A valine on a helix of NrdH-redoxin, the actinomycete target, sat between two features of the binding site: a patch of alanine and glycines, and a strand with exposed backbone. The structures and outcomes described here were computed, and no affinity was measured.

Target sequence: MSRAGYVDGVEVLWRPGCPFCVKLRHGLRRRGIPTTEIDIWKDPGAAERVRAVTGGDETVPTVFVGGVALVNPSVREVAAAVAREFPDRASEMLSSRRDRGRPRWWSRVIRAVQGGETA

Starting nanobody, numbered sequentially along the chain: QVQLQESGGGLVQAGGSLRLSCAASGTIDNINTMGWYRQAPGKERELVAGITRSGITFYADSVKGRFTISRDNAKNTVYLQMNSLKPEDTAVYYCAVVIPIRGLPRVFRIYWGQGTQVTVSS

Here is the predicted structure of the unmutated complex.
Amino acid sequence: MSRAGYVDGVEVLWRPGCPFCVKLRHGLRRRGIPTTEIDIWKDPGAAERVRAVTGGDETVPTVFVGGVALVNPSVREVAAAVAREFPDRASEMLSSRRDRGRPRWWSRVIRAVQGGETA
Amino acid sequence: QVQLQESGGGLVQAGGSLRLSCAASGTIDNINTMGWYRQAPGKERELVAGITRSGITFYADSVKGRFTISRDNAKNTVYLQMNSLKPEDTAVYYCAVVIPIRGLPRVFRIYWGQGTQVTVSS
């Protein structure tokens, strides 16, 4: 059930030769955010998932997190989506890297997860 | 909260036709893309067809030329006309709508219907 709809994790759909994909993938790796990376040129079903979100284009990078899709997002936007979609796991998913060099927005995302619980 | 109601599924002989409908209701502002996915037993859910707010369509290769997607923006309803049906089209068909999150223009929530069974007999 994971590929066409809800994604229990972070899936990064990318293609070779995409500078934005290189930037995002490297940024996510540096932050230790666990991801599954899917090359849409090798996976026609993944390319179709991108087109469903973008309205027909194969715009990448496109990231699926829980019940949402993000088109050409920043690392900050991916982290925020993880916090919203996985409130019980977000602290662990977002804290898997060393704390050195973490920007201030990262602390804001973590605080939102820990303090933003609602009924 | 967005709710999706699919209809139009059923049993049909190969070569026949069915028309699926899916109406979206609830607190909805700007449905971007509406579409149909299907899942056969033992397989992953796959995109069948999608249509943007402006009417741009896209299809899986396996259904091109046989299926036609359309939408009525005033009714927030998407349709799938399925012609020349094959036993391989047997699946549960799910409606999906893609809605931008307010304040986050590049972030989209995907809502799913409960699915409707399509069975194509030989």

That valine, target Val53, touched Phe108 in the nanobody's CDR3 loop. CDR3 ran alongside the target strand, making backbone hydrogen bonds to Gly67, Ala69 and Val71, while CDR1 and CDR2 covered the patch around target Ala52 and Gly55. Each trial altered the parent sequence, meaning the best nanobody so far.

## Trial 1: Positions 52, 106 and 107

The substitutions were Thr52 to Leu in CDR2, and Arg106 to His and Val107 to Trp in CDR3. On the target, Thr52 had touched Gly55, and Val107 had touched Val68 and Leu70. Arg106 had made a salt bridge with Glu77 and hydrogen bonds to the backbone of Val71 and Asn72.

Predicted binding was essentially unchanged, and the parent sequence stayed. Leu52 still met Gly55, His106 kept only the Val71 bond, and Trp107 spread across Leu70, Glu77, Ala80, Ala81 and Arg84. Gains and losses may have cancelled.

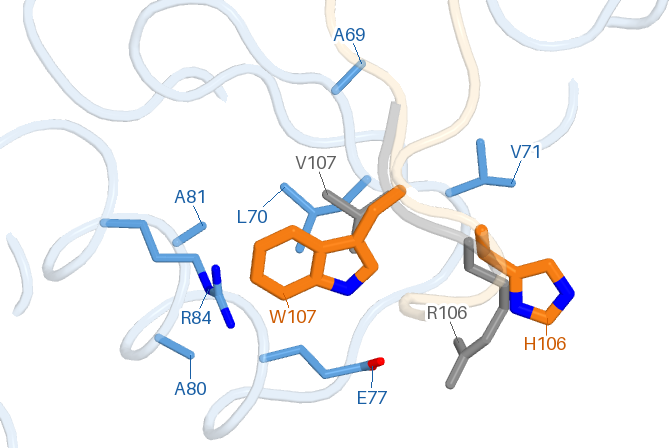
Val107 to Trp and Arg106 to His near target Leu70, Val71 and Glu77, with old side chains gray, new ones orange and target residues blue. These views use one predicted model apiece and draw its polar contacts as dashes; the description keeps to bonds found in a majority of the models.

## Trial 2: Position 106

Arg106 to Tyr replaced the same partner of target Glu77, this time alone. The calculation disfavored it, and it was dropped. No reliable binding arrangement emerged. Losing the charge may have mattered, although His had been tolerated alongside other substitutions.

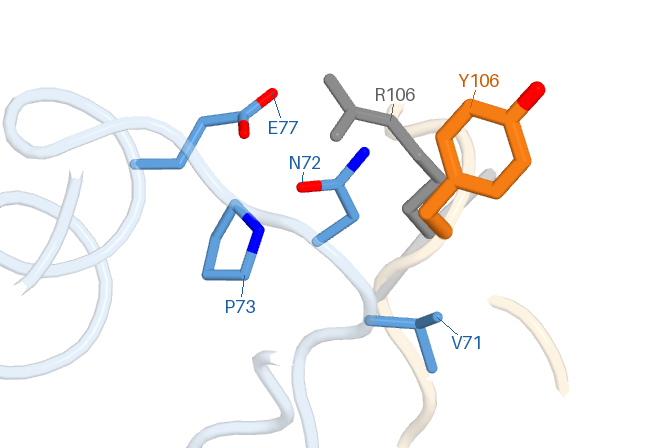
Arg106 to Tyr near target Val71, Asn72 and Glu77.

## Trial 3: Position 33

Thr33 to Glu changed a CDR1 residue that rested on target Ala52 and hydrogen-bonded to its backbone. Predicted binding was reduced, so Thr stayed. The complex could not be modelled with confidence, perhaps because a carboxylate is poorly suited to lying near backbone carbonyl oxygens.

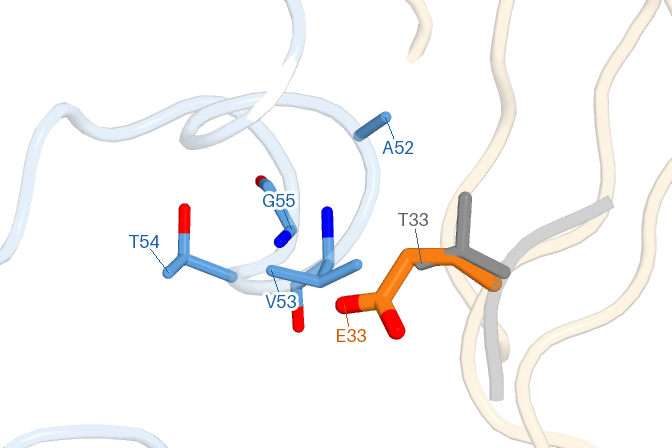
Thr33 to Glu near target Ala52 and Val53.

## Trial 4: Position 33

Thr33 to Met put a flexible, nonpolar side chain at that same Ala52 contact. The modelled interface was about as good as before, and the parent sequence was retained. Met touched Ala52 without the hydrogen bond, suggesting that neither the bond nor a small size was essential.

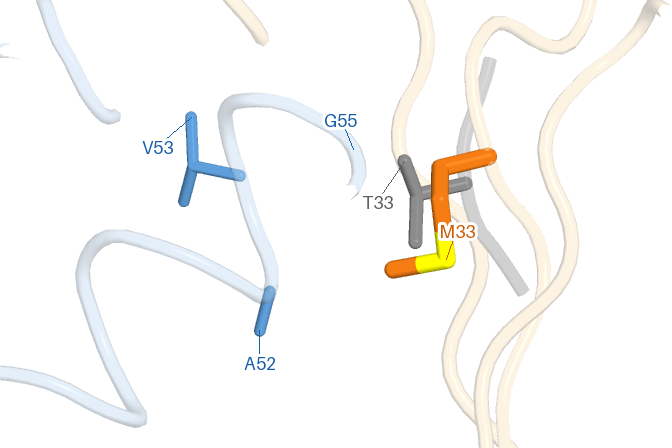
Thr33 to Met near target Ala52 and Gly55.

## Trial 5: Position 33

Thr33 to Asp placed a short acid where Thr had bonded to target Ala52. This was disfavored by the calculation and discarded. Its placement was uncertain, as with Glu. Since Met was tolerated, negative charge seemed the likelier problem than length.

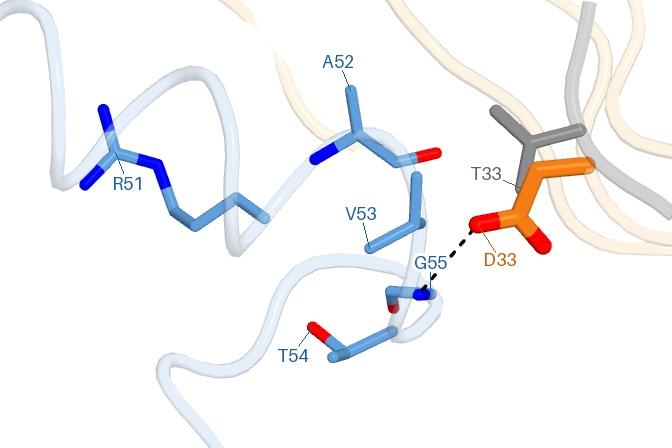
Thr33 to Asp near target Ala52 and Thr54.

## Trial 6: Position 107

Val107 to Thr exchanged a methyl group for a hydroxyl beside target Val68 and Leu70. Predicted binding improved, and Thr107 entered the parent sequence. It only grazed those residues, Ala69 and Arg84, while nanobody Ile101 gained contact with Val68. The contacts did not clearly explain the improvement.

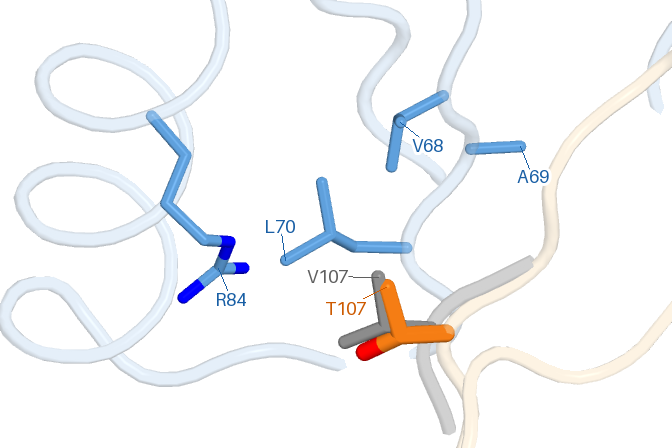
Val107 to Thr near target Val68, Leu70 and Arg84.

## Trial 7: Position 108

Phe108 to Trp enlarged a CDR3 residue that lay against target Val53 and Val71, with its backbone bonded to Ala69. The modelled interface deteriorated, so Phe remained. Trp kept all these contacts, leaving the cause unclear, though its larger ring may have been harder to accommodate.

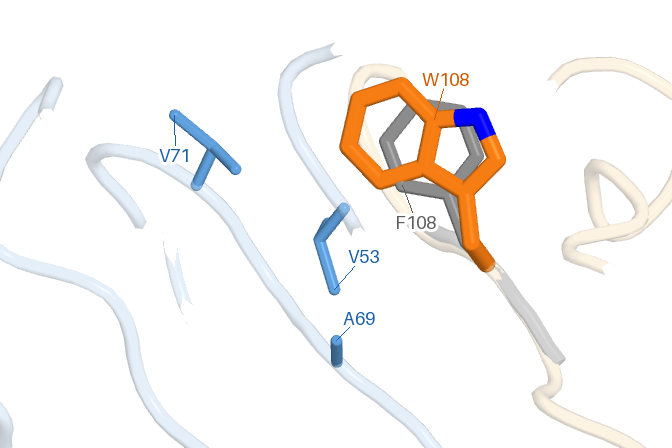
Phe108 to Trp near target Val53, Ala69 and Val71.

## Trial 8: Positions 104, 106 and 110

Leu104 to Met, Arg106 to Gly and Ile110 to Pro were combined in CDR3. Leu104 had brushed target Arg84, and Arg106 had engaged Val71, Asn72 and Glu77. Ile110 had touched Phe64 and shared a backbone hydrogen bond with Gly67.

Predicted binding was greatly reduced, and none was kept. No dependable complex was obtained. Gly cannot form a salt bridge and Pro lacks a backbone NH, so both may have loosened the pairing with the strand, but their effects were not separated.

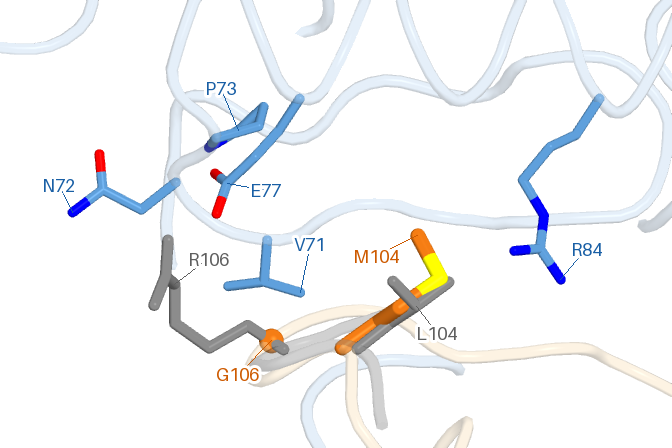
Arg106 to Gly and Leu104 to Met near target Val71, Glu77 and Arg84.

## Trial 9: Position 52

Thr52 to Ser removed a methyl group from the CDR2 residue touching target Gly55. The calculation favored it, and it was carried forward. Ser kept the same contact, so the reason was not evident. A smaller side chain may have settled more easily against the glycine.

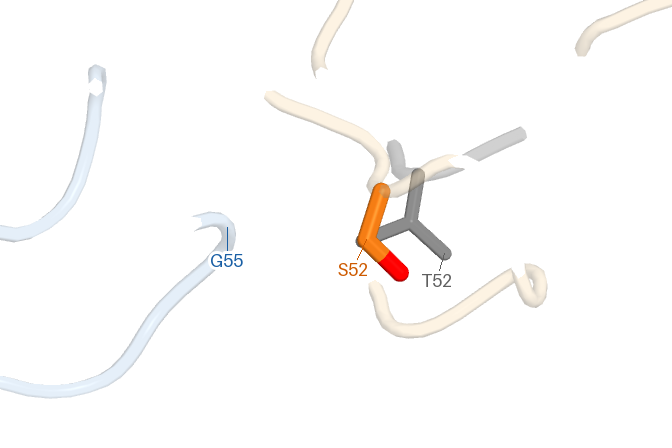
Thr52 to Ser beside target Gly55.

## Trial 10: Position 58

Phe58 to Val removed a CDR2 ring that covered target Arg51, Ala52, Gly55 and Gly56. Predicted binding was reduced, and the parent sequence kept Phe. Val scarcely reached Arg51, so in this setting it apparently left the patch uncovered.

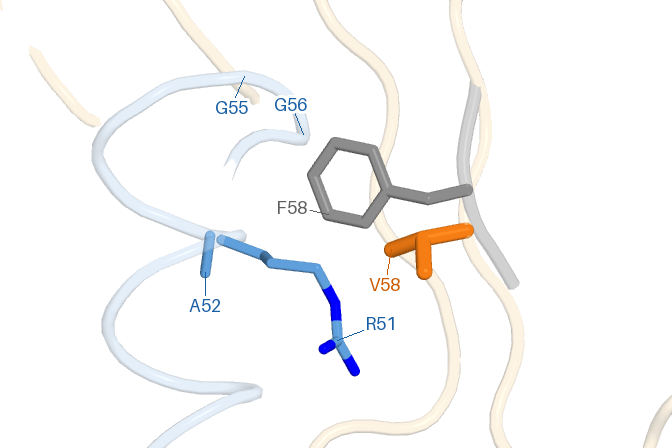
Phe58 to Val near target Arg51, Ala52, Gly55 and Gly56.

## Trial 11: Position 110

Ile110 to Asn made polar the residue that touched target Phe64 and bonded to Gly67. The modelled interface deteriorated, and Ile was retained. Asn made only faint contact with Gly67, probably because an amide is a poor replacement for hydrocarbon against the Phe64 ring.

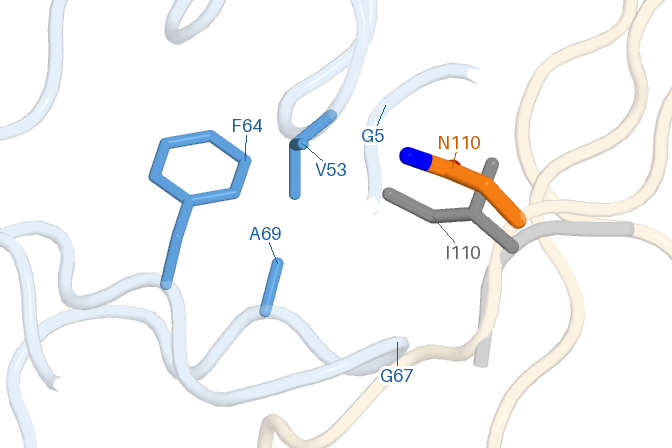
Ile110 to Asn near target Phe64 and Gly67.

## Trial 12: Positions 105, 109 and 110

Pro105 to Tyr, Arg109 to Leu and Ile110 to Tyr came together in CDR3. Pro105 had grazed target Glu77, Arg109 had formed a salt bridge with Glu85, and Ile110 had met Phe64 and Gly67.

The calculation strongly disfavored the set, which was discarded. The nanobody could not be placed reliably. A less rigid loop, a lost charge or a buried hydroxyl could each have contributed.

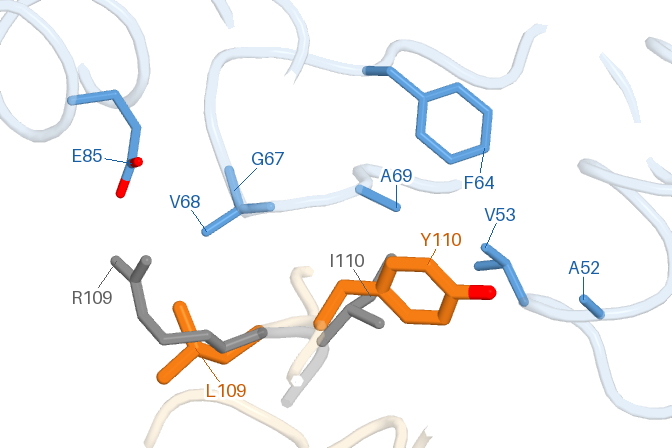
Ile110 to Tyr and Arg109 to Leu near target Phe64, Gly67 and Glu85.

## Trial 13: Position 107

Thr107 to Tyr enlarged a residue then resting on target Leu70. Predicted binding was reduced, so Thr stayed. Tyr touched Leu70 and hydrogen-bonded to Glu77, but nanobody Arg106 lost its packing against Val71. The ring may have disturbed its neighbor, although Trp had been tolerated when His occupied position 106.

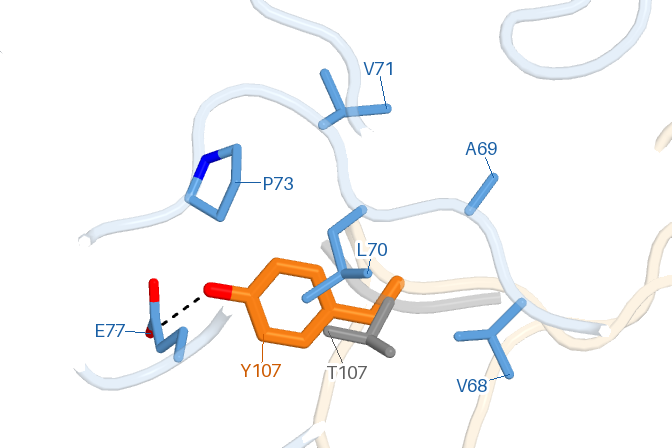
Thr107 to Tyr near target Leu70, Val71 and Glu77.

## Trial 14: Positions 32, 108 and 110

Asn32 to Lys in CDR1 accompanied Phe108 to Leu and Ile110 to Phe. Asn32 had lightly touched target Val53, Phe108 had met Val53, Val71 and Ala69, and Ile110 had met Phe64 and Gly67.

The modelled interface improved, and all three joined the parent sequence. Lys32 reached target Thr54. Leu108 kept its backbone bond but packed less, while Phe110 kept its contacts and added Val53. Nanobody Val98 also reached Val53, and Thr107 replaced Ile101 against Val68, while Arg106 lost some contact with Val71. Repacking around Val53 may have helped, but no single substitution could be credited.

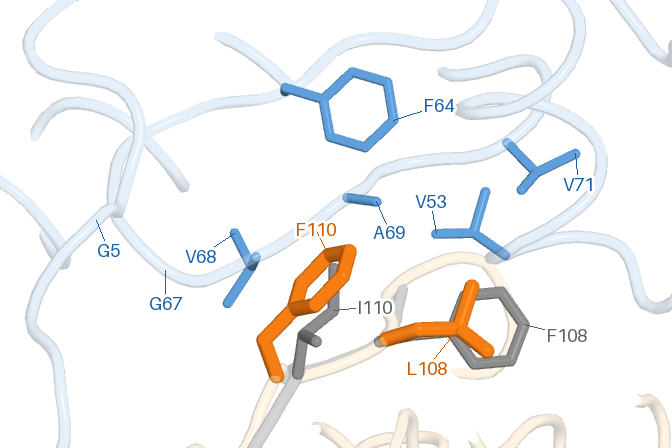
Ile110 to Phe and Phe108 to Leu near target Val53, Phe64 and Val71.

## Trial 15: Position 58

Phe58 to Val was tried in the new parent sequence, where the ring touched target Arg51, Ala52 and Gly56. It was favored by the calculation and kept. Val now sat against Glu48, Arg51 and Ala52. Nanobody Thr33 gained contact with Val53 and Leu47 with Ala52, although Asp61 approached the similarly charged Glu48. The substitutions adopted since trial 10 had probably shifted the nanobody so that a smaller residue could fit closely.

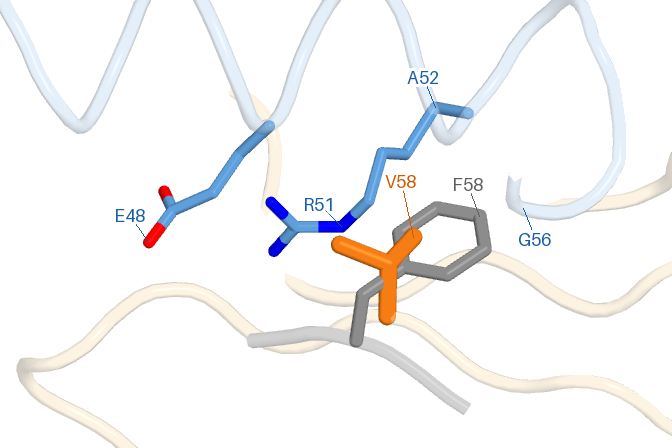
Phe58 to Val near target Glu48, Arg51 and Ala52.

## Trial 16: Position 109

Arg109 to Val shortened a CDR3 residue that touched target Val68 and paired with Glu85. Predicted binding was reduced, and Arg was retained. Val preserved the Val68 contact, pointing to the lost salt bridge as the likely cause.

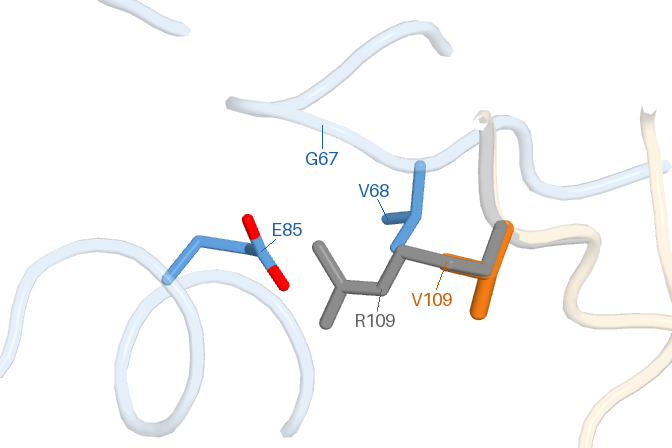
Arg109 to Val near target Val68 and Glu85.

## The resulting nanobody

The best design came from trial 15 and carried Lys32, Ser52, Val58, Thr107, Leu108 and Phe110. Its interface was modelled with confidence, and its predicted binding was greatly improved over the start.

Final sequence: QVQLQESGGGLVQAGGSLRLSCAASGTIDNIKTMGWYRQAPGKERELVAGISRSGITVYADSVKGRFTISRDNAKNTVYLQMNSLKPEDTAVYYCAVVIPIRGLPRTLRFYWGQGTQVTVSS

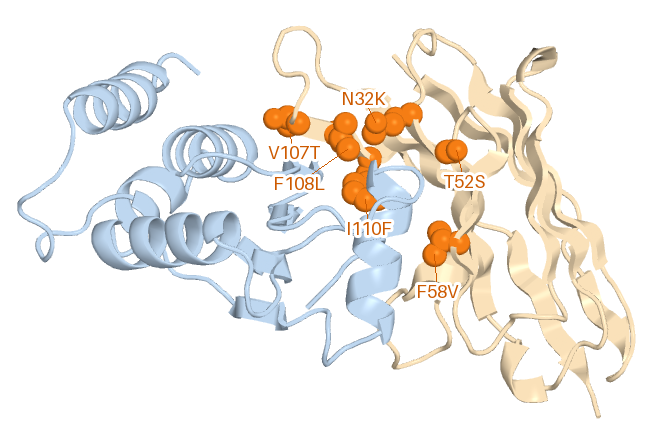
The final complex, with the target pale blue, the nanobody pale orange and side chains that differ from the start as orange spheres.

The predictions favored a CDR3 whose backbone at positions 106, 108 and 110 paired with target Val71, Ala69 and Gly67. They favored nonpolar side chains at 108 and 110 around target Val53 and Phe64, with Leu and Phe adopted together. Arg suited position 109, opposite Glu85, and less conclusively position 106, opposite Glu77, with a compact Thr between them at 107.

Over the target's Ala52 and Gly55 patch, the calculation preferred an uncharged residue at nanobody position 33 and Ser at 52. The better size at 58 depended on the rest of the interface. The choices it argued against were acids at 33, Tyr at 106 or 107, Trp at 108, Asn at 110 and removal of the positive charge at 109.